Varying a minibinder against a FluMu gp41 family protein

The surface covered by the binder was a largely helical face of the Mu-like prophage FluMu gp41 family protein from Burkholderia thailandensis, where hydrophobic side chains lay among acidic and basic ones. The 81-residue minibinder met it mainly through its second and fourth helices. Every structure and binding outcome here came from computer prediction, not from measurement.

Target sequence: MIITLKHPLKLATGETVSTLTLRRGKRKDMAAAAKYSSDAGEQEDFLFARLTGLTVEDIGELDLADAKQLADSFRDMVEERDAAVDASAPAGAAGRDVRIDGRDAAAAR

Starting binder sequence: MSAKEKIEKLLEVIDEAKKKYRGSSLAHDILSEMRIFVKENREKILEKAPEKLDEAIEVVKNFDAEKALKIFNEIDDLVNN

A model of the two together, with the target as the first chain:
Amino acid sequence: MIITLKHPLKLATGETVSTLTLRRGKRKDMAAAAKYSSDAGEQEDFLFARLTGLTVEDIGELDLADAKQLADSFRDMVEERDAAVDASAPAGAAGRDVRIDGRDAAAAR
Amino acid sequence: MSAKEKIEKLLEVIDEAKKKYRGSSLAHDILSEMRIFVKENREKILEKAPEKLDEAIEVVKNFDAEKALKIFNEIDDLVNN
């Protein structure tokens, strides 16, 4: 996923970037972020450093609007995958993830 | 509670936790990956790791990222070994 920054980021290398590439998270990325710190903000910065290939320090220099865009984009990607499992779930699962019927059973209201 | 009922309870508490932690990218991602895993491996979990379901439910109800990943990995190991 390509993220277009509203405020180009000057990296510690001196390079300025206008886009970030955000990859899918792996379980090891989540484990590393959880171990990095007990602080939620530090965990988030570390997670996105791993997923973008930047340093934690570079992530910390993002404009707040861009940091929000990054987090929102990641959540949308995760929610898309999560919703896709519902669409492909076996009908025999019969879980709460299957609609009760082909019509609104809240007809039930 | 049967293991099948515990799976449904686990999915229910995961959905509640995803709403609560929607503002945390790490917590939300862990919970979403757990949900996907449970849905994709329902029958294998019932066969190979039903005894882990109570712990998984409690860890999600009192969410901690390291504990959640630990129980997730334990269930995954039982299912795939």
């Amino acid at each position: 996923m390509i993220i277009t920054l509203k405020h180009p980021l000057k990296l510690a290398t001196g390079e300025t970037v206008s886009t970030l590439t955000l990859r899918r998270g792996k379980r090891k990325d989540m484990a590393a972020a959880a171990k990095y710190s007990s602080d939620a903000g530090e965990q988030e910065d570390f997670l996105f450093a791993r997923l973008t290939g930047l340093t934690v320090e570079d992530i910390g220099e993002l404009d707040l609007a861009d940091a929000k865009q990054l987090a929102d984009s990641f959540r949308d990607m995760v929610e898309e995958r999560d919703a896709a499992v519902d669409a492909s779930a076996p009908a025999g699962a019969a879980g709460r993830d299957v609609r009760i019927d082909g019509r609104d059973a809240a007809a039930a209201r | 509670m049967s293991a099948k009922e515990k799976i449904e309870k686990l999915l229910e508490v995961i959905d509640e936790a995803k709403k609560k932690y929607r503002g945390s990218s790490l917590a939300h991602d862990i919970l979403s990956e757990m949900r996907i895993f449970v849905k994709e491996n329902r029958e294998k979990i019932l066969e190979k790791a039903p005894e882990k379901l109570d712990e998984a439910i409690e860890v999600v109800k009192n969410f901690d990222a390291e504990k959640a990943l630990k129980i997730f990995n334990e269930i995954d190991d039982l299912v795939n070994n």

Each variant was built on the best design so far, called the reference, and compared with it. Replacement positions always refer to the binder.

1. The first replacement was S to P at position 25, where helix 2 began. The serine had hydrogen-bonded to target E44 and rested on F48 and F74. This was predicted to boost binding greatly, and the variant became the reference. Proline gave up the hydrogen bonds but packed against all three residues. Its nonpolar ring probably suited the phenylalanines, and its rigidity may have steadied the start of the helix.

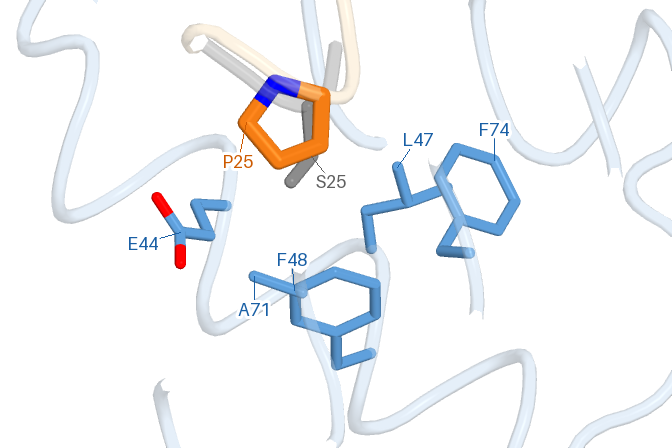
S to P at position 25 near target E44, F48 and F74, with the old side chain gray, the new one orange and target residues blue. Each close-up shows one of several predicted models, with close polar atoms joined by dashes; the discussion ignores those that don't recur across predictions.

2. H to F at position 28 exchanged a ring that lay against target V78 and E79. The change was expected to hurt, so it was set aside. Phenylalanine added contact with target R75, but binder D29, S32 and E33 lost interactions with target R81, which may have outweighed the extra packing.

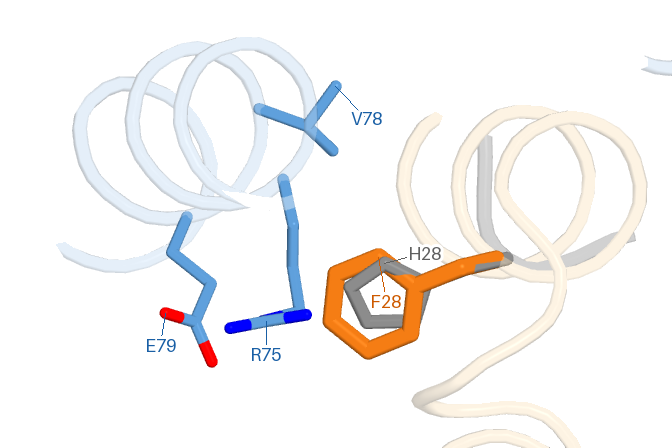
H to F at position 28, with target R75, V78 and E79.

3. This variant paired L to M at position 26 with K to Y at position 39, both in helix 2. The leucine had touched target M30, A33, A34, Q43 and L47, while the lysine formed a salt bridge with D86. Binding was predicted to diminish. Methionine no longer reached L47, and tyrosine traded the salt bridge for contact with target A93. Either loss could have been responsible.

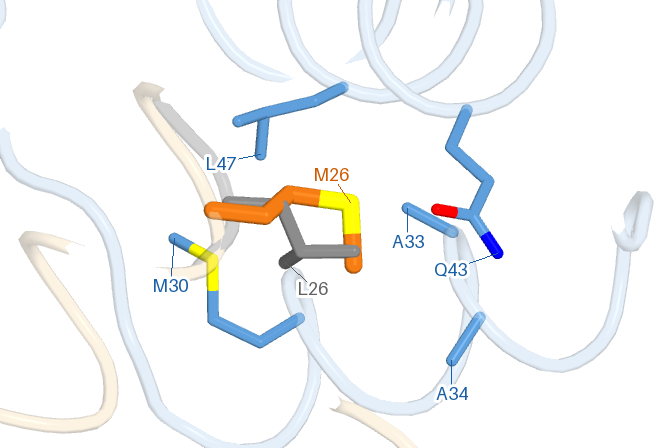
L to M at position 26, with target M30, A33, A34, Q43 and L47.

4. Next came E to Y at position 12, in helix 1, and E to L at position 66, in helix 4. The former had no steady target contact, and the latter lay against target A34 and K35. Together they were expected to hurt badly. Tyrosine stayed off the target and leucine kept the same neighbors, yet the binder shifted and lost interactions with target R81. The local contacts did not explain the shift.

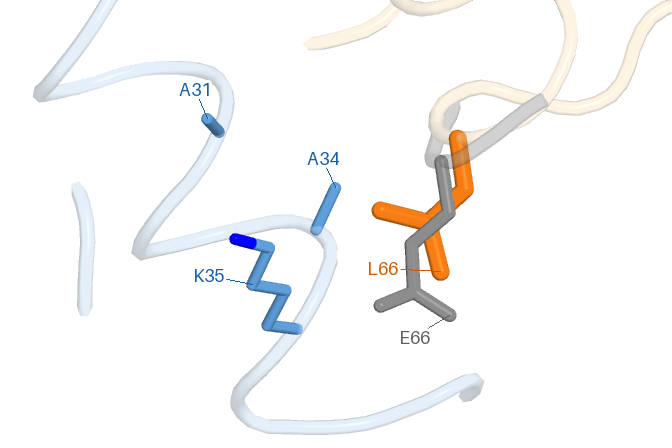
E to L at position 66, with target A31, A34 and K35.

5. H to Y at position 28 was combined with L to A at position 69. The histidine had touched target V78 and E79, and the leucine had covered M30 and A31 from helix 4. A steep drop in binding was predicted. Tyrosine gained contact with target R75 and a hydrogen bond to E79, but alanine left M30 and only grazed A31. Lost hydrophobic cover was a plausible cause, though the tyrosine may also have cost something.

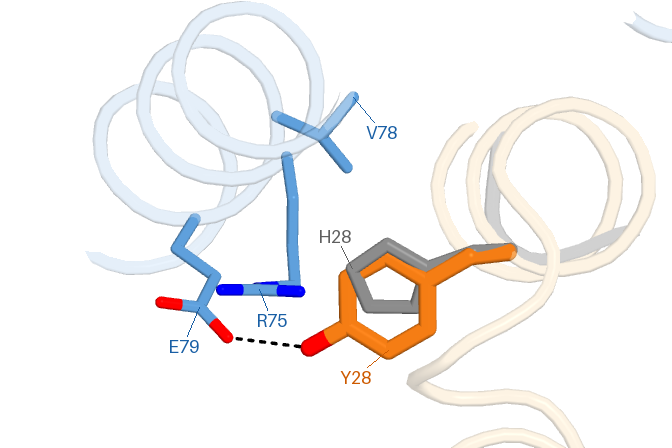
H to Y at position 28, with target R75, V78 and E79.

6. H to F at position 28 returned alongside D to W at position 29. The histidine had lain on target V78 and E79, while the aspartate touched M30, F74 and V78 and paired with R81. The combination was expected to help, and it became the reference. Phenylalanine added target R75. Tryptophan gave up the salt bridge but kept the packing and extended it to target G25, K26, D29 and L47. Since F28 alone had fared worse, the gain probably came from tryptophan filling this largely hydrophobic patch, perhaps in cooperation with its new neighbor.

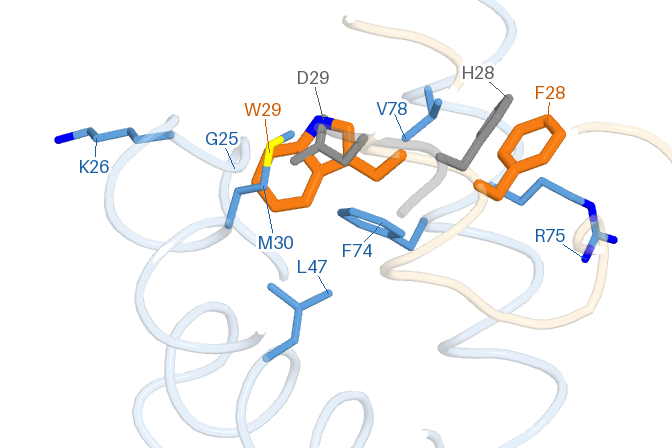
D to W at position 29 and H to F at position 28, with target M30, L47, F74, R75 and V78.

7. L to I at position 69 reshaped a side chain that now touched only target M30. Predicted binding was about the same, and the reference kept its leucine. Isoleucine made the same contact, suggesting that the exact branching mattered little.

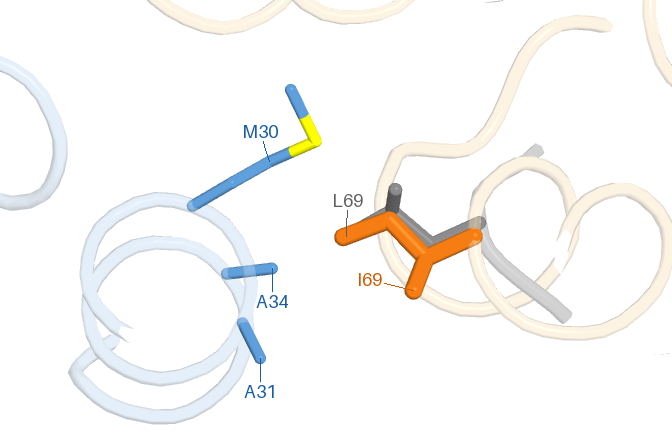
L to I at position 69, with target M30, A31 and A34.

8. W to I at position 29 came with K to D at position 39. The tryptophan had spanned the patch around target M30, L47 and F74, and the lysine had touched V85 and paired with D86. These replacements were predicted to diminish binding sharply. Isoleucine retained only target M30, F74 and V78, while aspartate made no steady contact. Both reduced packing and a negative charge near target D86 could have contributed.

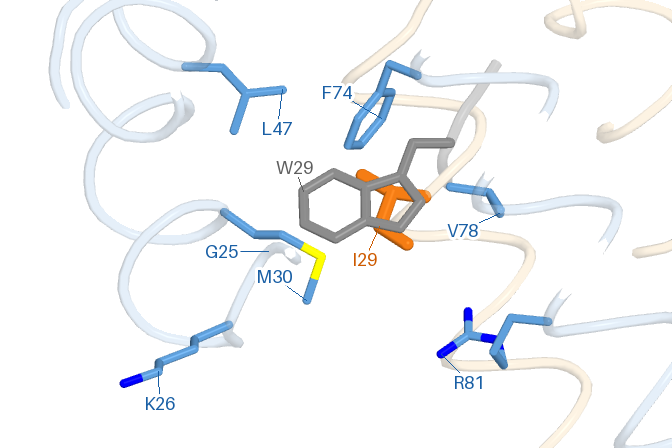
W to I at position 29, with target G25, K26, M30, L47, F74 and V78.

9. In helix 2, I to Y at position 30 enlarged a residue that rested on target M30. This single replacement was expected to hurt severely. Tyrosine still touched M30 and even hydrogen-bonded to its backbone, but binder L26 lost target A34, and binder S32 and R35 stopped packing on D82. The ring may have been too bulky for the helix to sit as before.

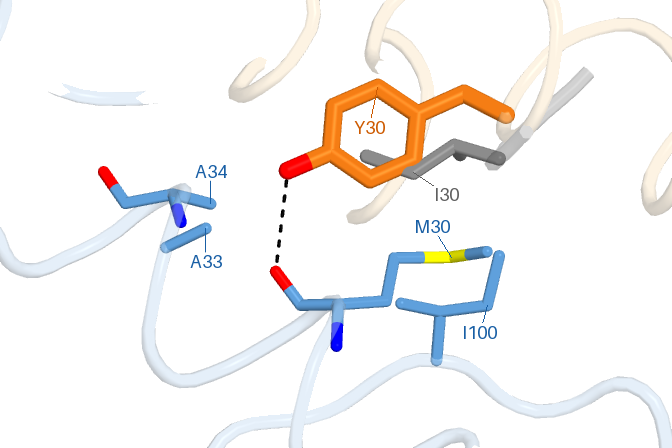
I to Y at position 30, with target M30, A33 and A34.

10. E to D at position 33 shortened a helix 2 side chain that packed on target M30 and R81 and formed a salt bridge with the latter. The prediction was for diminished binding. Aspartate preserved the salt bridge and M30 contact but no longer packed on R81, and nearby binder residues lost packing on target D82. Length apparently mattered as well as charge.

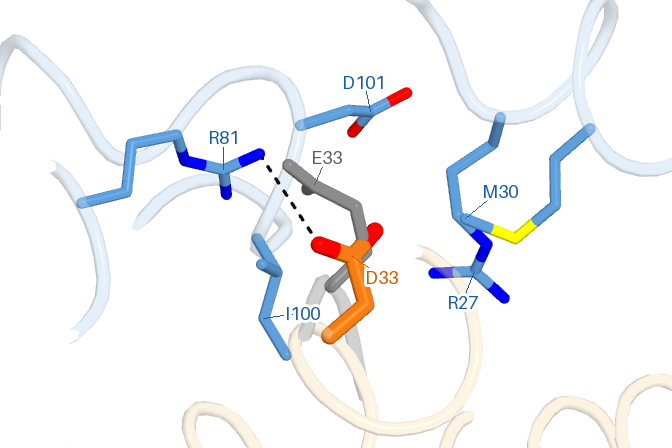
E to D at position 33, with target R27, M30 and R81.

11. Helix 4 received L to F at position 69 and D to A at position 76. The leucine had touched target M30, and the aspartate had formed a salt bridge with R27. The pair was expected to hurt considerably. Phenylalanine spread over target R27, M30 and A31, while alanine lost steady contact and binder E66 left target A34 and K35. The missing salt bridge, crowding by the ring, or both might explain this.

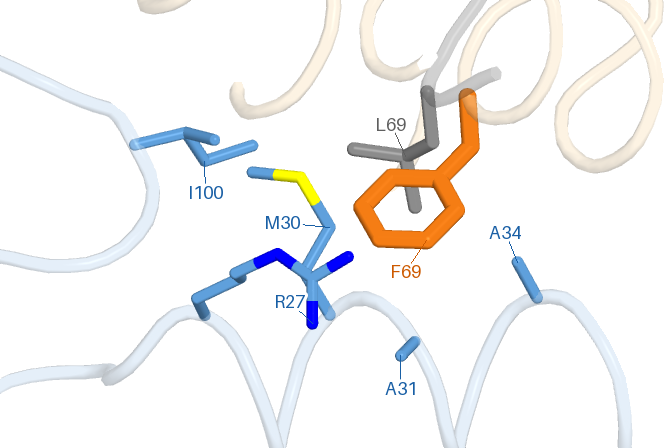
L to F at position 69, with target R27, M30 and A31.

12. R to N at position 22, in the loop before helix 2, accompanied E to V at position 33. The arginine had paired with target E79 and lain against the like-charged R75, while the glutamate touched M30 and paired with R81. Predicted binding fell steeply. Asparagine only brushed R75, and valine kept just M30. Removing both salt bridges probably mattered, though their shares could not be separated.

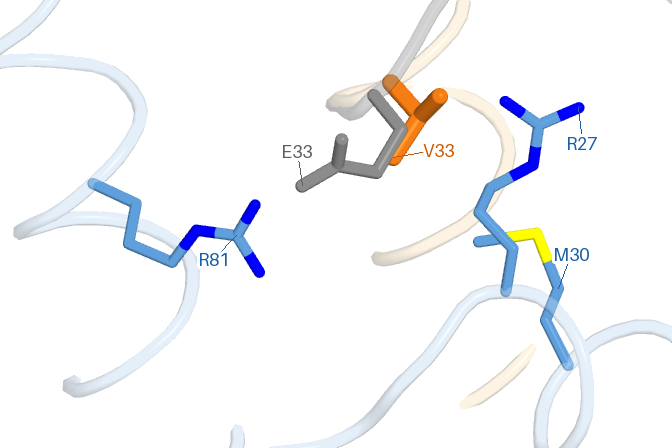
E to V at position 33, with target R27, M30 and R81.

13. This variant carried R to E at position 42, a helix 2 site without steady target contact, and L to V at position 69, which touched target M30. It was expected neither to help nor to hurt, and was not kept. Glutamate stayed clear of the target, while valine touched M30 and A31. A smaller branched side chain seemed sufficient there.

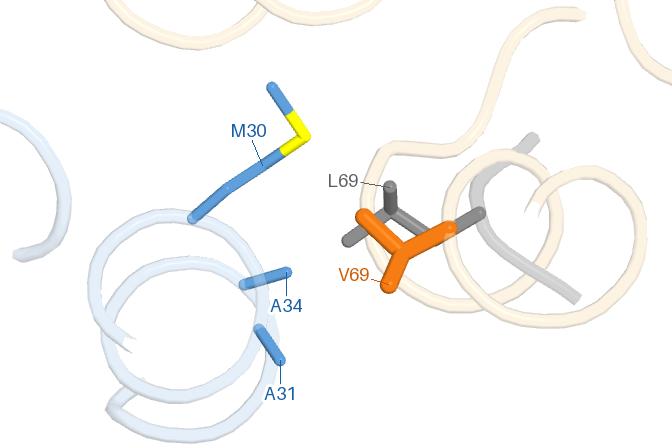
L to V at position 69, with target M30, A31 and A34.

14. I to K at position 30 was tried with N to D at position 73. The isoleucine had rested on target M30, and the asparagine had hydrogen-bonded to R27 from helix 4. Binding was predicted to diminish greatly. Lysine still touched M30, but aspartate made no steady contact despite its complementary charge, and binder L26 lost target A33 and A34. A charge in nonpolar surroundings and the lost hydrogen bond were both possible causes.

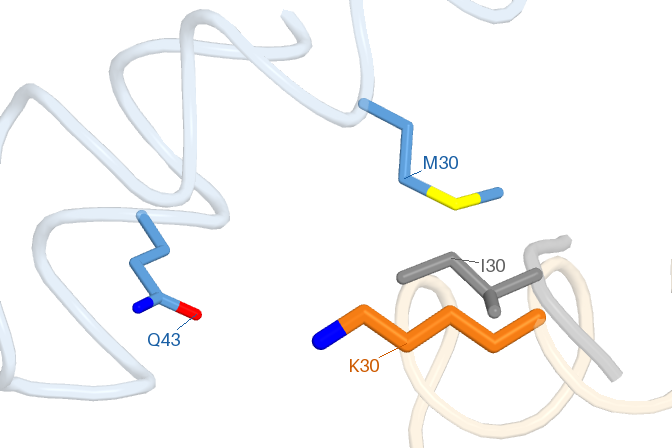
I to K at position 30, with target M30 and Q43.

15. E to D at position 66 joined L to V at position 69. The glutamate had lain on target A34 and K35, and the leucine on M30. Little change in binding was predicted, so the reference stood. Aspartate only skimmed its neighbors, while valine touched target M30, A31 and A34. Close packing at position 66 appeared dispensable, at least alongside valine.

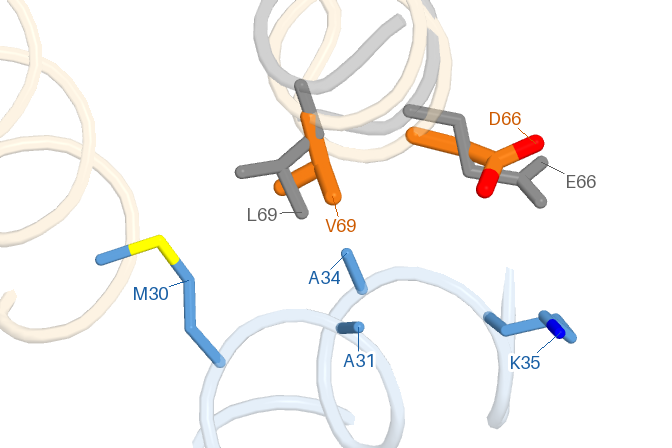
L to V at position 69 and E to D at position 66, with target M30, A31, A34 and K35.

16. R to W at position 22 was paired with E to Y at position 66. The arginine had touched target R75 and paired with E79, and the glutamate had touched A34 and K35. This was expected to hurt. Tryptophan packed on R75 and made a backbone hydrogen bond with it, while tyrosine retained only K35. The lost E79 salt bridge may have outweighed any relief of repulsion from R75, although the tyrosine could share the cost.

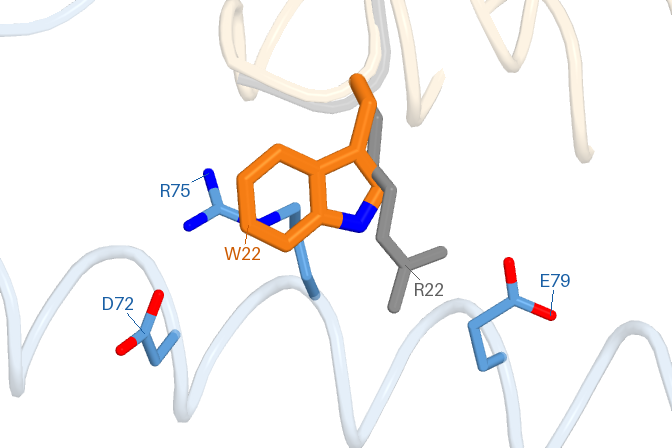
R to W at position 22, with target D72, R75 and E79.

17. S to R at position 24 came with A to V at position 65. The loop serine had no steady target contact, and the helix 4 alanine only grazed target A34 and Q43. The pair was predicted to boost binding and became the reference. Arginine reached target A40 and formed a salt bridge with E44, while valine packed on A34, which binder L26 and E66 ceased to touch. Charge pairing, fuller packing or both could have supplied the gain.

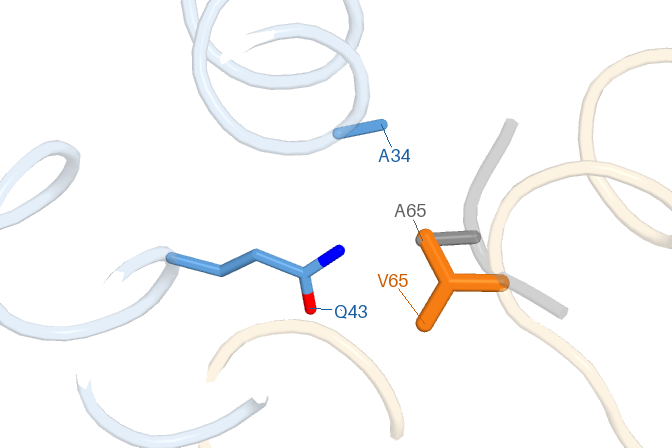
A to V at position 65, with target A34 and Q43.

18. R to P at position 22 was combined with I to A at position 30. The arginine had paired with target E79, packed on R75 and made a backbone hydrogen bond with it, while the isoleucine rested on M30. The replacements were expected to hurt greatly. Proline kept only the backbone hydrogen bond, alanine still touched M30, and contacts with target D82 thinned. The lost salt bridge and the smaller side chain at position 30 may both have counted.

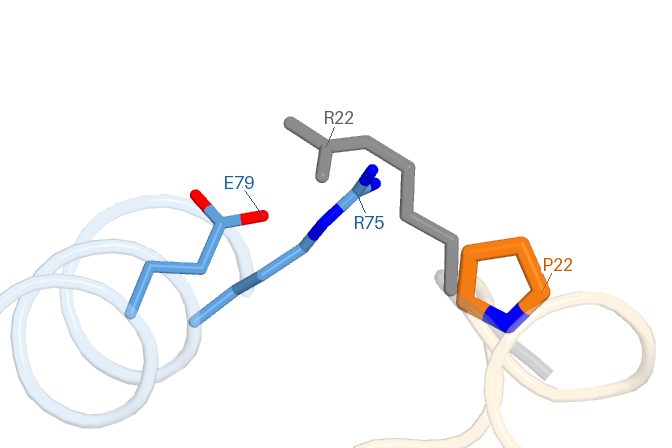
R to P at position 22, with target R75 and E79.

Variant 17 was the best design overall, carrying R24, P25, F28, W29 and V65. It was predicted to bind far better than the starting binder, with a confidently modelled interface.

Final binder sequence: MSAKEKIEKLLEVIDEAKKKYRGRPLAFWILSEMRIFVKENREKILEKAPEKLDEAIEVVKNFDVEKALKIFNEIDDLVNN

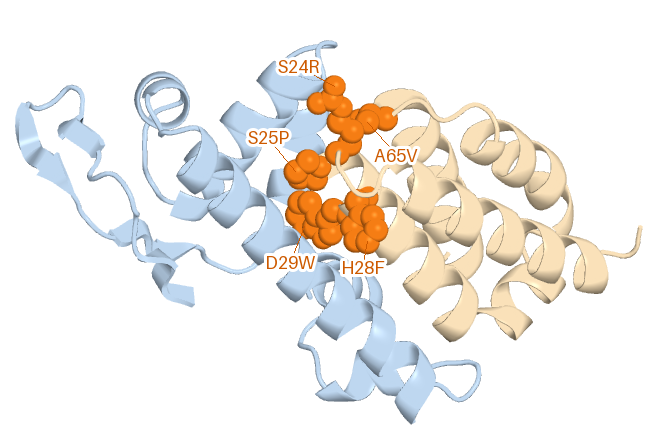
The whole final complex, with the target pale blue, the binder pale orange and side chains that differ from the start as orange spheres.

For this target, the predictions favored a hydrophobic center: binder P25 against target F48 and F74, W29 across target M30, L47, F74 and V78, and L26 and I30 over target M30. F28 was retained only in company with W29. Position 69 accepted leucine, isoleucine or valine, and V65 and R24 were favored as a pair.

Around that center, the predictions favored keeping complementary polar partners: binder R22 and R24 for target E79 and E44, binder E33 for target R81, binder R35 and K39 for target D82 and D86, and binder N73 and D76 for target R27. The clearest things to avoid were tyrosine at position 30 and a shorter acid at position 33. Variants that shrank W29 or removed these polar contacts also fared worse, though always with a second replacement present.